# Changing a minibinder against a DUF488 family protein

The starting design is an 86-residue minibinder that lays its second and third helices, and the loop between them, against a DUF488 family protein from Oceanospirillaceae.

Target sequence: MPKSVDAIEGNMGTIFTIGYEGSTPDLFVKTLQQHDVEILLDIREFAISRKKGFSKNQLKDLLMRGGIGYRHERQLGSPKDVRKRLYESKDYKAFFEEYDEYLKSQKALLATIGTEIDCNFALMCFEKDVLTCHRKSVARELSLLTGSSVRHLSVK

Starting design: NEEEEEFYEEIERLLNTAARKLKAAEKSGSLEDFKALYRFLKLIRKKFAKGGIKPTARRSRLFNEILRLMRIARRRIRELEREQAQ

This is the structural model for those sequences.
């Protein structure tokens, strides 16, 4: 899919990433709205959060009120055992090597997402810093498949 | 209340217009007609978001319809652009 199509139509094909750590629900939604995000893809393995507003049903409702669609892509979450090893070792290099290998098994899902979503969309996980989050790997793979640009958002 | 009902009725009227535009675009097969439909749907989505009304089943159904029509328009645009590029 051509990268240049979005310039004329205004919002075709930019892949955003965003983390909700340290944000509020209102600022999170406002940030997405400011970039004309149409769909948020929740790529947490478990869409449950102690942070109010960010468990699946609460988040879906919040996003709908902001004009933003919601999809939970559980299979793009970092697997529990991979997260446990990261917690124990603090070795992010090993984490990304493991996750990127796991992501190879998700090529069919990534291809489906790439063909179904031809709009501004955002990949969401918890971490504020994209460099510590698997969303970076997912964004890269989707960008390779679709030709879309990637922008990493920070909630202010 | 009356304000909420007026909001839903306006969104419903706009969605009925979008459905007619979709039917016309399907008949014409025109890339530009589908692009115009998509732009119109984006305006409906922005108006919907500005409403600020608490979620109800009716609000959810209207939102899902906006998203559904946008997905159809995007798919048709992509298909037609692919055909023109060949």

Binder F48, A49, P55 and F63 gather around the target's M64–G69 stretch. Binder R45, R74 and R78 form salt bridges with target D36, E38 and D118, respectively, and binder Y38 hydrogen-bonds to target E38.

Every structure and outcome here is a computed prediction, with no binding measured. Each mutant is built on and compared with the best design so far, called the reference.

## 1. K42A

Claim: the K42A mutant and the reference bind the target about equally. True or false?

Result: False; the mutant is predicted to bind far worse. Binder K42, in helix 2, has no persistent contact, yet alanine leaves the binder without a reliable pose. The contacts do not explain this, though positive charge may matter near the target's acidic residues.

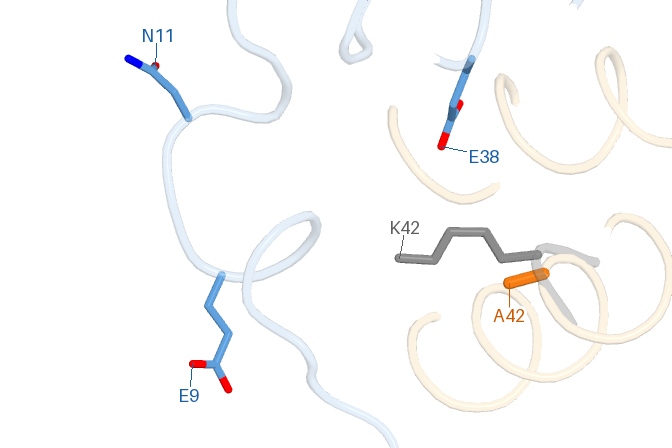
K42A near target E9, N11 and E38, with the old side chain gray, the new one orange and target residues blue. Here and below, any dashes link polar atoms that lie close in one sampled model; some don't hold up in repeat predictions, and the text doesn't count them.

## 2. S60Q + R71K

Predict the outcome of S60Q + R71K on complex formation.

Result: Complex formation is predicted to be favored, and this mutant becomes the reference. In binder helix 3, Q60 grazes target M64 as serine did, while K71 brushes target E116, where arginine had no steady partner. Binder R74 gains a salt bridge to target D118, and binder R78 reaches target M12. Neither change can be credited alone.

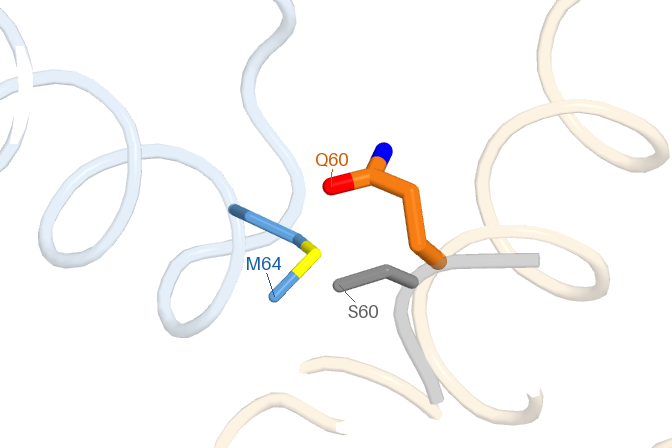
S60Q beside target M64.

## 3. F48Y

Is the interaction likely to be reinforced by F48Y?

Result: No, it is predicted to be undermined. With the added hydroxyl, this helix 2 ring moves from target M64 to G67. Binder P55 gains contact with M64, but binder R59 loses it. Reduced cover of that hydrophobic methionine may be the cost in this reference.

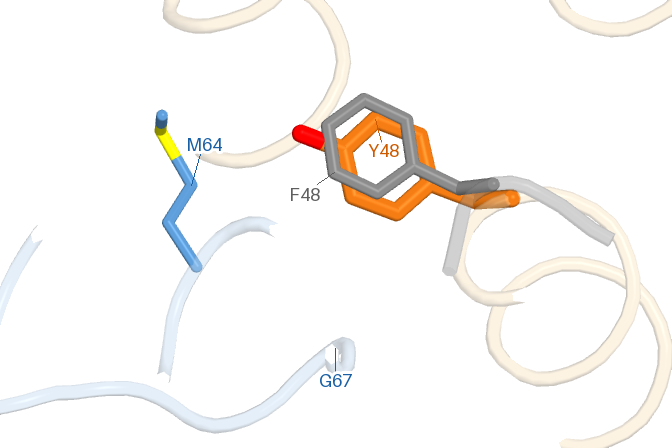
F48Y with target M64 and G67.

## 4. T56S

Claim: the T56S mutant and the reference bind about equally. True or false?

Result: False; the mutant is predicted to bind worse. Neither residue at this binder loop position holds a contact, but binder F48 loses target M64. Threonine's extra methyl may help shape the loop and position its neighbors.

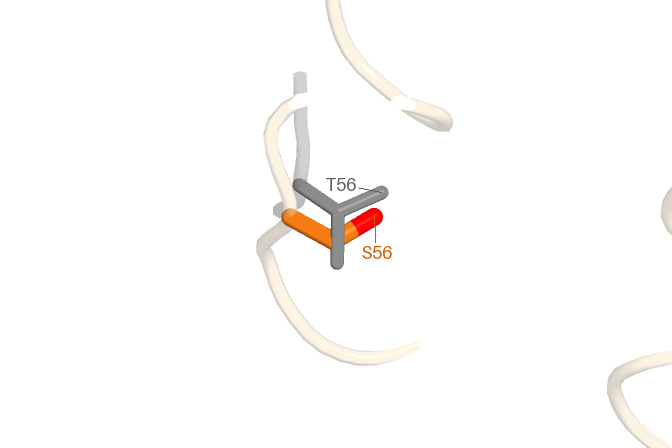
T56S, with no target residue close enough to draw.

## 5. R74K + R78K

Predict the outcome of R74K + R78K on complex formation.

Result: Complex formation is predicted to be strongly disfavored, with no dependable pose. In the reference, both helix 3 arginines touch target M12 and pair with D118. R74 also engages target E38 and C119, and R78 hydrogen-bonds to the target's G10 backbone. Lysine keeps the charge, so arginine's broader hydrogen-bonding group probably matters at one or both positions.

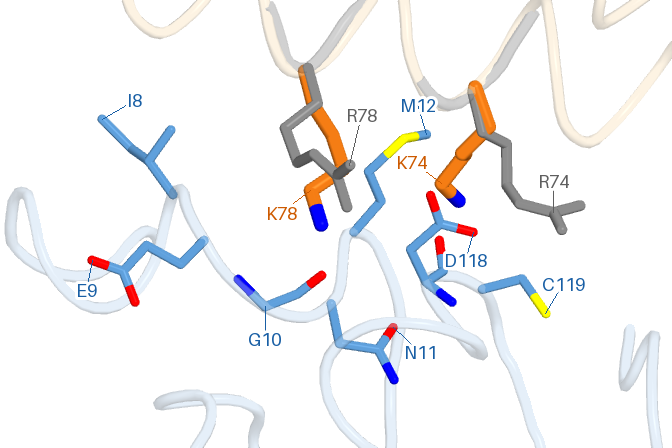
R74K + R78K laid onto the reference pose, near target I8–M12, D118 and C119.

## 6. F63L

Is the interaction likely to be reinforced by F63L?

Result: Yes, it is predicted to be reinforced, and F63L is carried forward. In helix 3, leucine keeps phenylalanine's contacts with target M64 and G67 but gives up I68 and G69. Binder F48 now meets G67, binder P55 meets M64, and binder R45 shifts its packing from G67 to target E38. The smaller hydrophobic group may let its neighbors settle better.

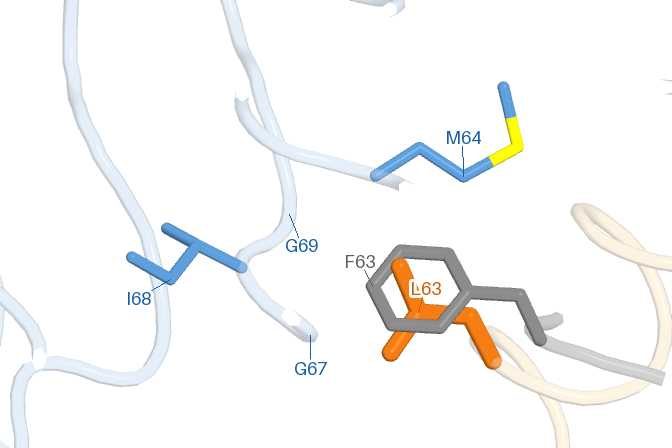
F63L against target M64, G67, I68 and G69.

## 7. R45H

Claim: the R45H mutant and the reference bind about equally. True or false?

Result: True, predicted binding is about equal, so the reference stays. In helix 2, histidine keeps arginine's hydrogen bond to the target's G67 backbone but loses V37 and E38. Binder Y38 also loses its bond to E38, while binder R59 gains one to the target's M64 backbone, perhaps compensating.

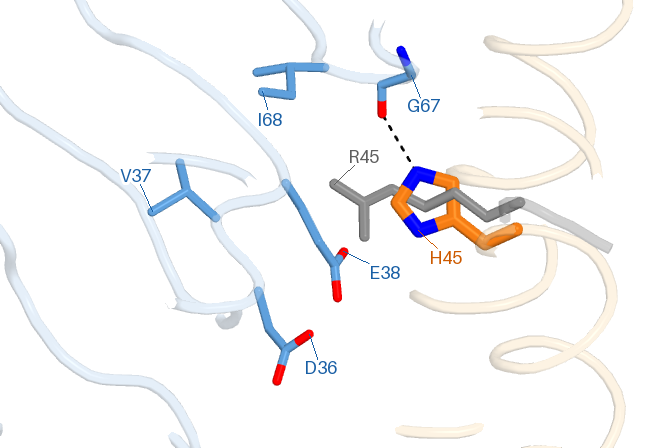
R45H near target D36–E38, G67 and I68.

## 8. K42E + F48N

Predict the outcome of K42E + F48N on complex formation.

Result: Complex formation is predicted to be strongly disfavored. In helix 2, K42 grazes target D36, whereas E42 puts negative charge near target E38, and N48 abandons the ring's contact with target G67. Binder R45 loses target V37 and E38, and binder L67 loses E38, though binder Q60 gains target K60. Repulsion and lost packing are both plausible causes.

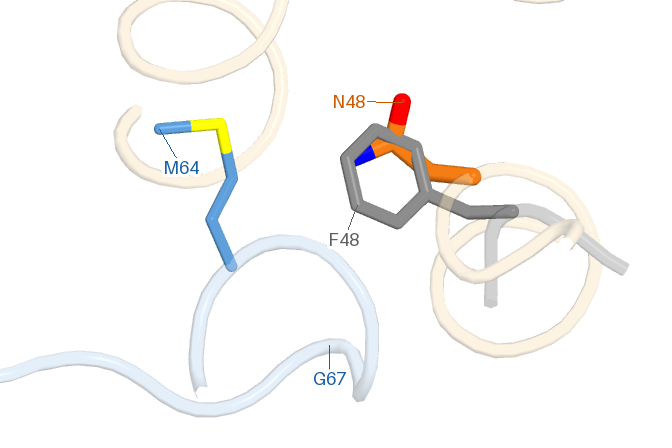
F48N near target M64 and G67.

## 9. A49Y

Is the interaction likely to be reinforced by A49Y?

Result: No, it is predicted to be severely undermined, and no trustworthy pose emerges. Binder A49, in helix 2, rests directly against target G66. So close an approach to the backbone probably leaves no room for a ring.

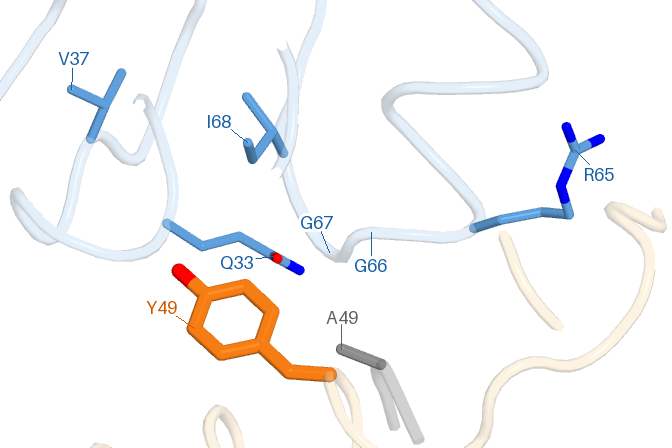
A49Y among target Q33, V37 and R65–I68.

## 10. L63A

Claim: the L63A mutant and the reference bind about equally. True or false?

Result: False; the mutant is predicted to bind far worse. Alanine keeps target M64 but loses G67, and the binder shifts. Binder I53 picks up target R65 and binder L67 picks up I68, while binder A49 leaves G66 and P55 leaves D61 and M64. A methyl seems too small to hold this part of helix 3 in place.

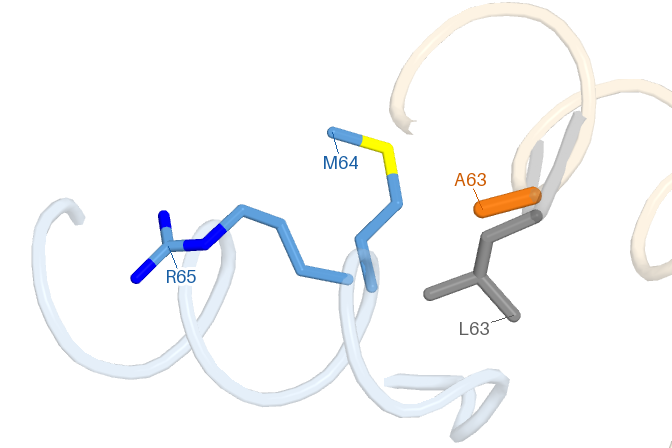
L63A near target M64 and R65, with the old binder laid onto the new pose.

## 11. K71E + R75K

Predict the outcome of K71E + R75K on complex formation.

Result: Complex formation is predicted to be strongly disfavored, without a convincing pose. In the reference's helix 3, K71 and R75 hydrogen-bond to the backbone of target E116 and T115, respectively, and R75 pairs with D118. Glutamate may be repelled by this acidic patch, and lysine may not replace arginine's bonds, but the two effects cannot be separated.

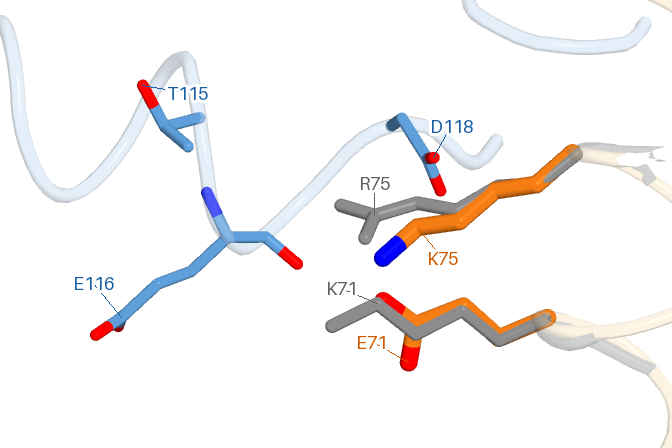
K71E + R75K laid onto the reference pose, beside target T115, E116 and D118.

## 12. L63E

Is the interaction likely to be reinforced by L63E?

Result: No, it is predicted to be greatly weakened, and the binder finds no reliable placement. Glutamate puts a charge where leucine covers target M64 and G67, and burying it against that uncharged surface is probably costly.

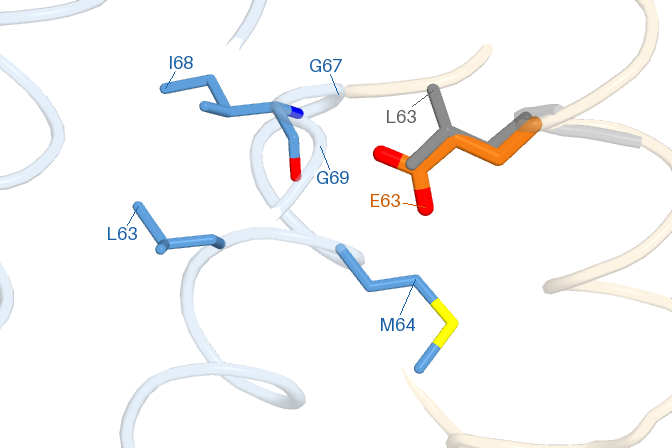
Binder L63E laid onto the reference pose, near the target's L63, M64 and G67–G69.

## 13. F48Y

Claim: the F48Y mutant and the present reference bind about equally. True or false?

Result: False; the mutant is predicted to bind better and becomes the reference. Both rings lie against target G67, and binder R75 loses its packing against target D118, so the contacts do not explain the gain. Unlike in mutant 3, the binder has L63 and its ring already sits at G67, so tyrosine may no longer sacrifice an M64 contact.

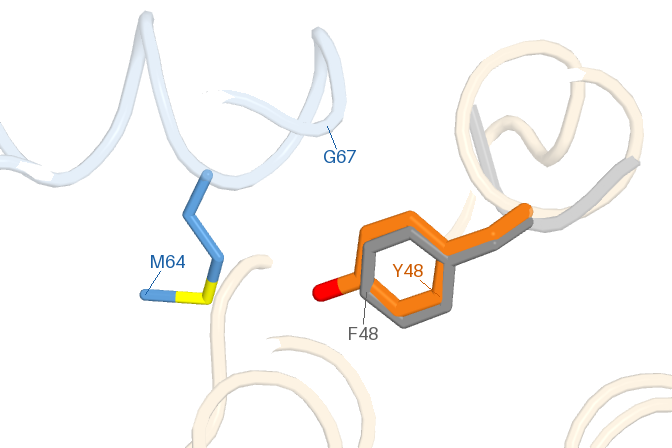
F48Y with target M64 and G67.

## 14. A49G

Predict the outcome of A49G on complex formation.

Result: Complex formation is predicted to be disfavored. Alanine's snug contact with target G66 gives way to glancing ones with Q33 and R65–G67. Losing the methyl probably loosens the fit, and glycine may also destabilize helix 2.

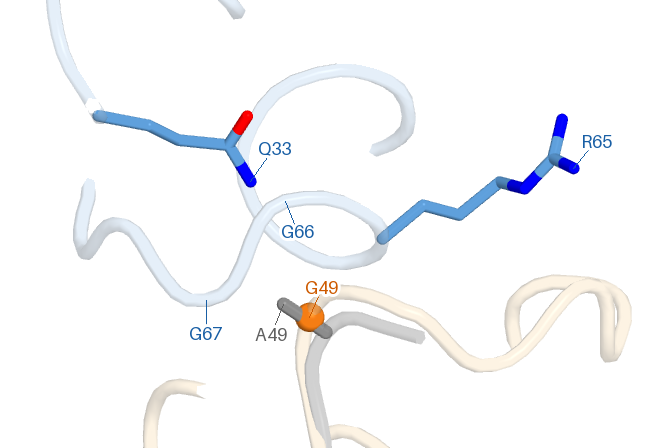
A49G near target Q33, R65, G66 and G67.

## 15. R45Y + R59Y

Is the interaction likely to be reinforced by R45Y + R59Y?

Result: No, it is predicted to be severely undermined, with no credible pose. In the reference, binder R45 hydrogen-bonds to the backbone of target V37 and G67. Binder R59, in helix 3, lies along target M64 and R65 and bonds to the latter's backbone. Bulky tyrosines may not reproduce this fit. Since histidine is tolerated at 45, losing that arginine need not be the cause.

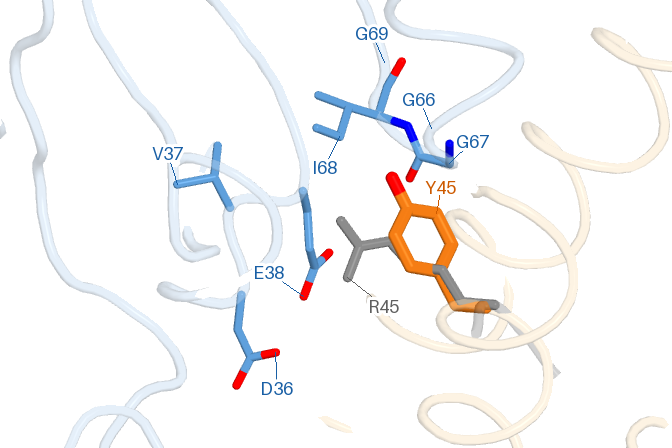
R45Y laid onto the reference pose, near target D36–E38 and G66–G69.

## What this target wants

The best design, mutant 13, carries S60Q + R71K + F63L + F48Y. It has a confidently modelled interface and is predicted to bind far better than the start.

Final design: NEEEEEFYEEIERLLNTAARKLKAAEKSGSLEDFKALYRFLKLIRKKYAKGGIKPTARRQRLLNEILRLMKIARRRIRELEREQAQ

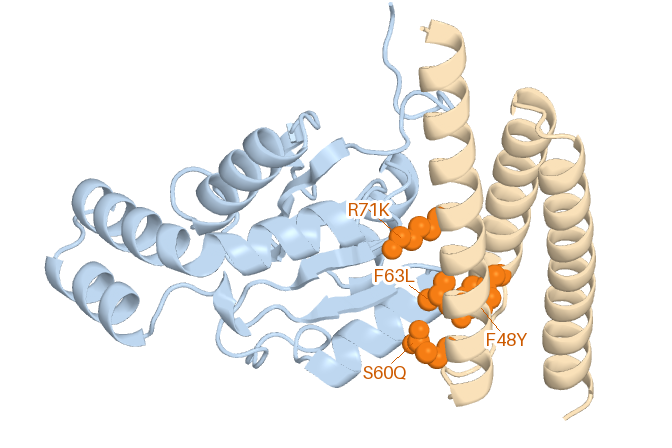
The final complex, with the target pale blue, the binder pale orange and side chains that differ from the start as orange spheres.

Around target M64–G67, the predictions favor closely fitted side chains on the binder. Position 63 does best with leucine, ahead of phenylalanine and far ahead of alanine or glutamate. Position 49 suits alanine over glycine or tyrosine. Position 48 suits a ring, with tyrosine preferred only in the design carrying L63. Binder P55 and R59 complete this patch, and T56 is worth keeping despite making no steady contact.

Facing the target's acidic residues, the predictions favor positive charge. In the final model, binder R39 pairs with target E9, K42 with D36, R74 with E38 and D118, and R75 and R78 with D118. Binder K71 and R45 hydrogen-bond to the target's backbone, and position 45 also tolerates histidine.

The predictions argue against removing K42, exchanging R74 and R78 together for lysine, or placing tyrosines at both 45 and 59. Acidic residues at 42 and 71 also look unfavorable, though each is tested only alongside another change.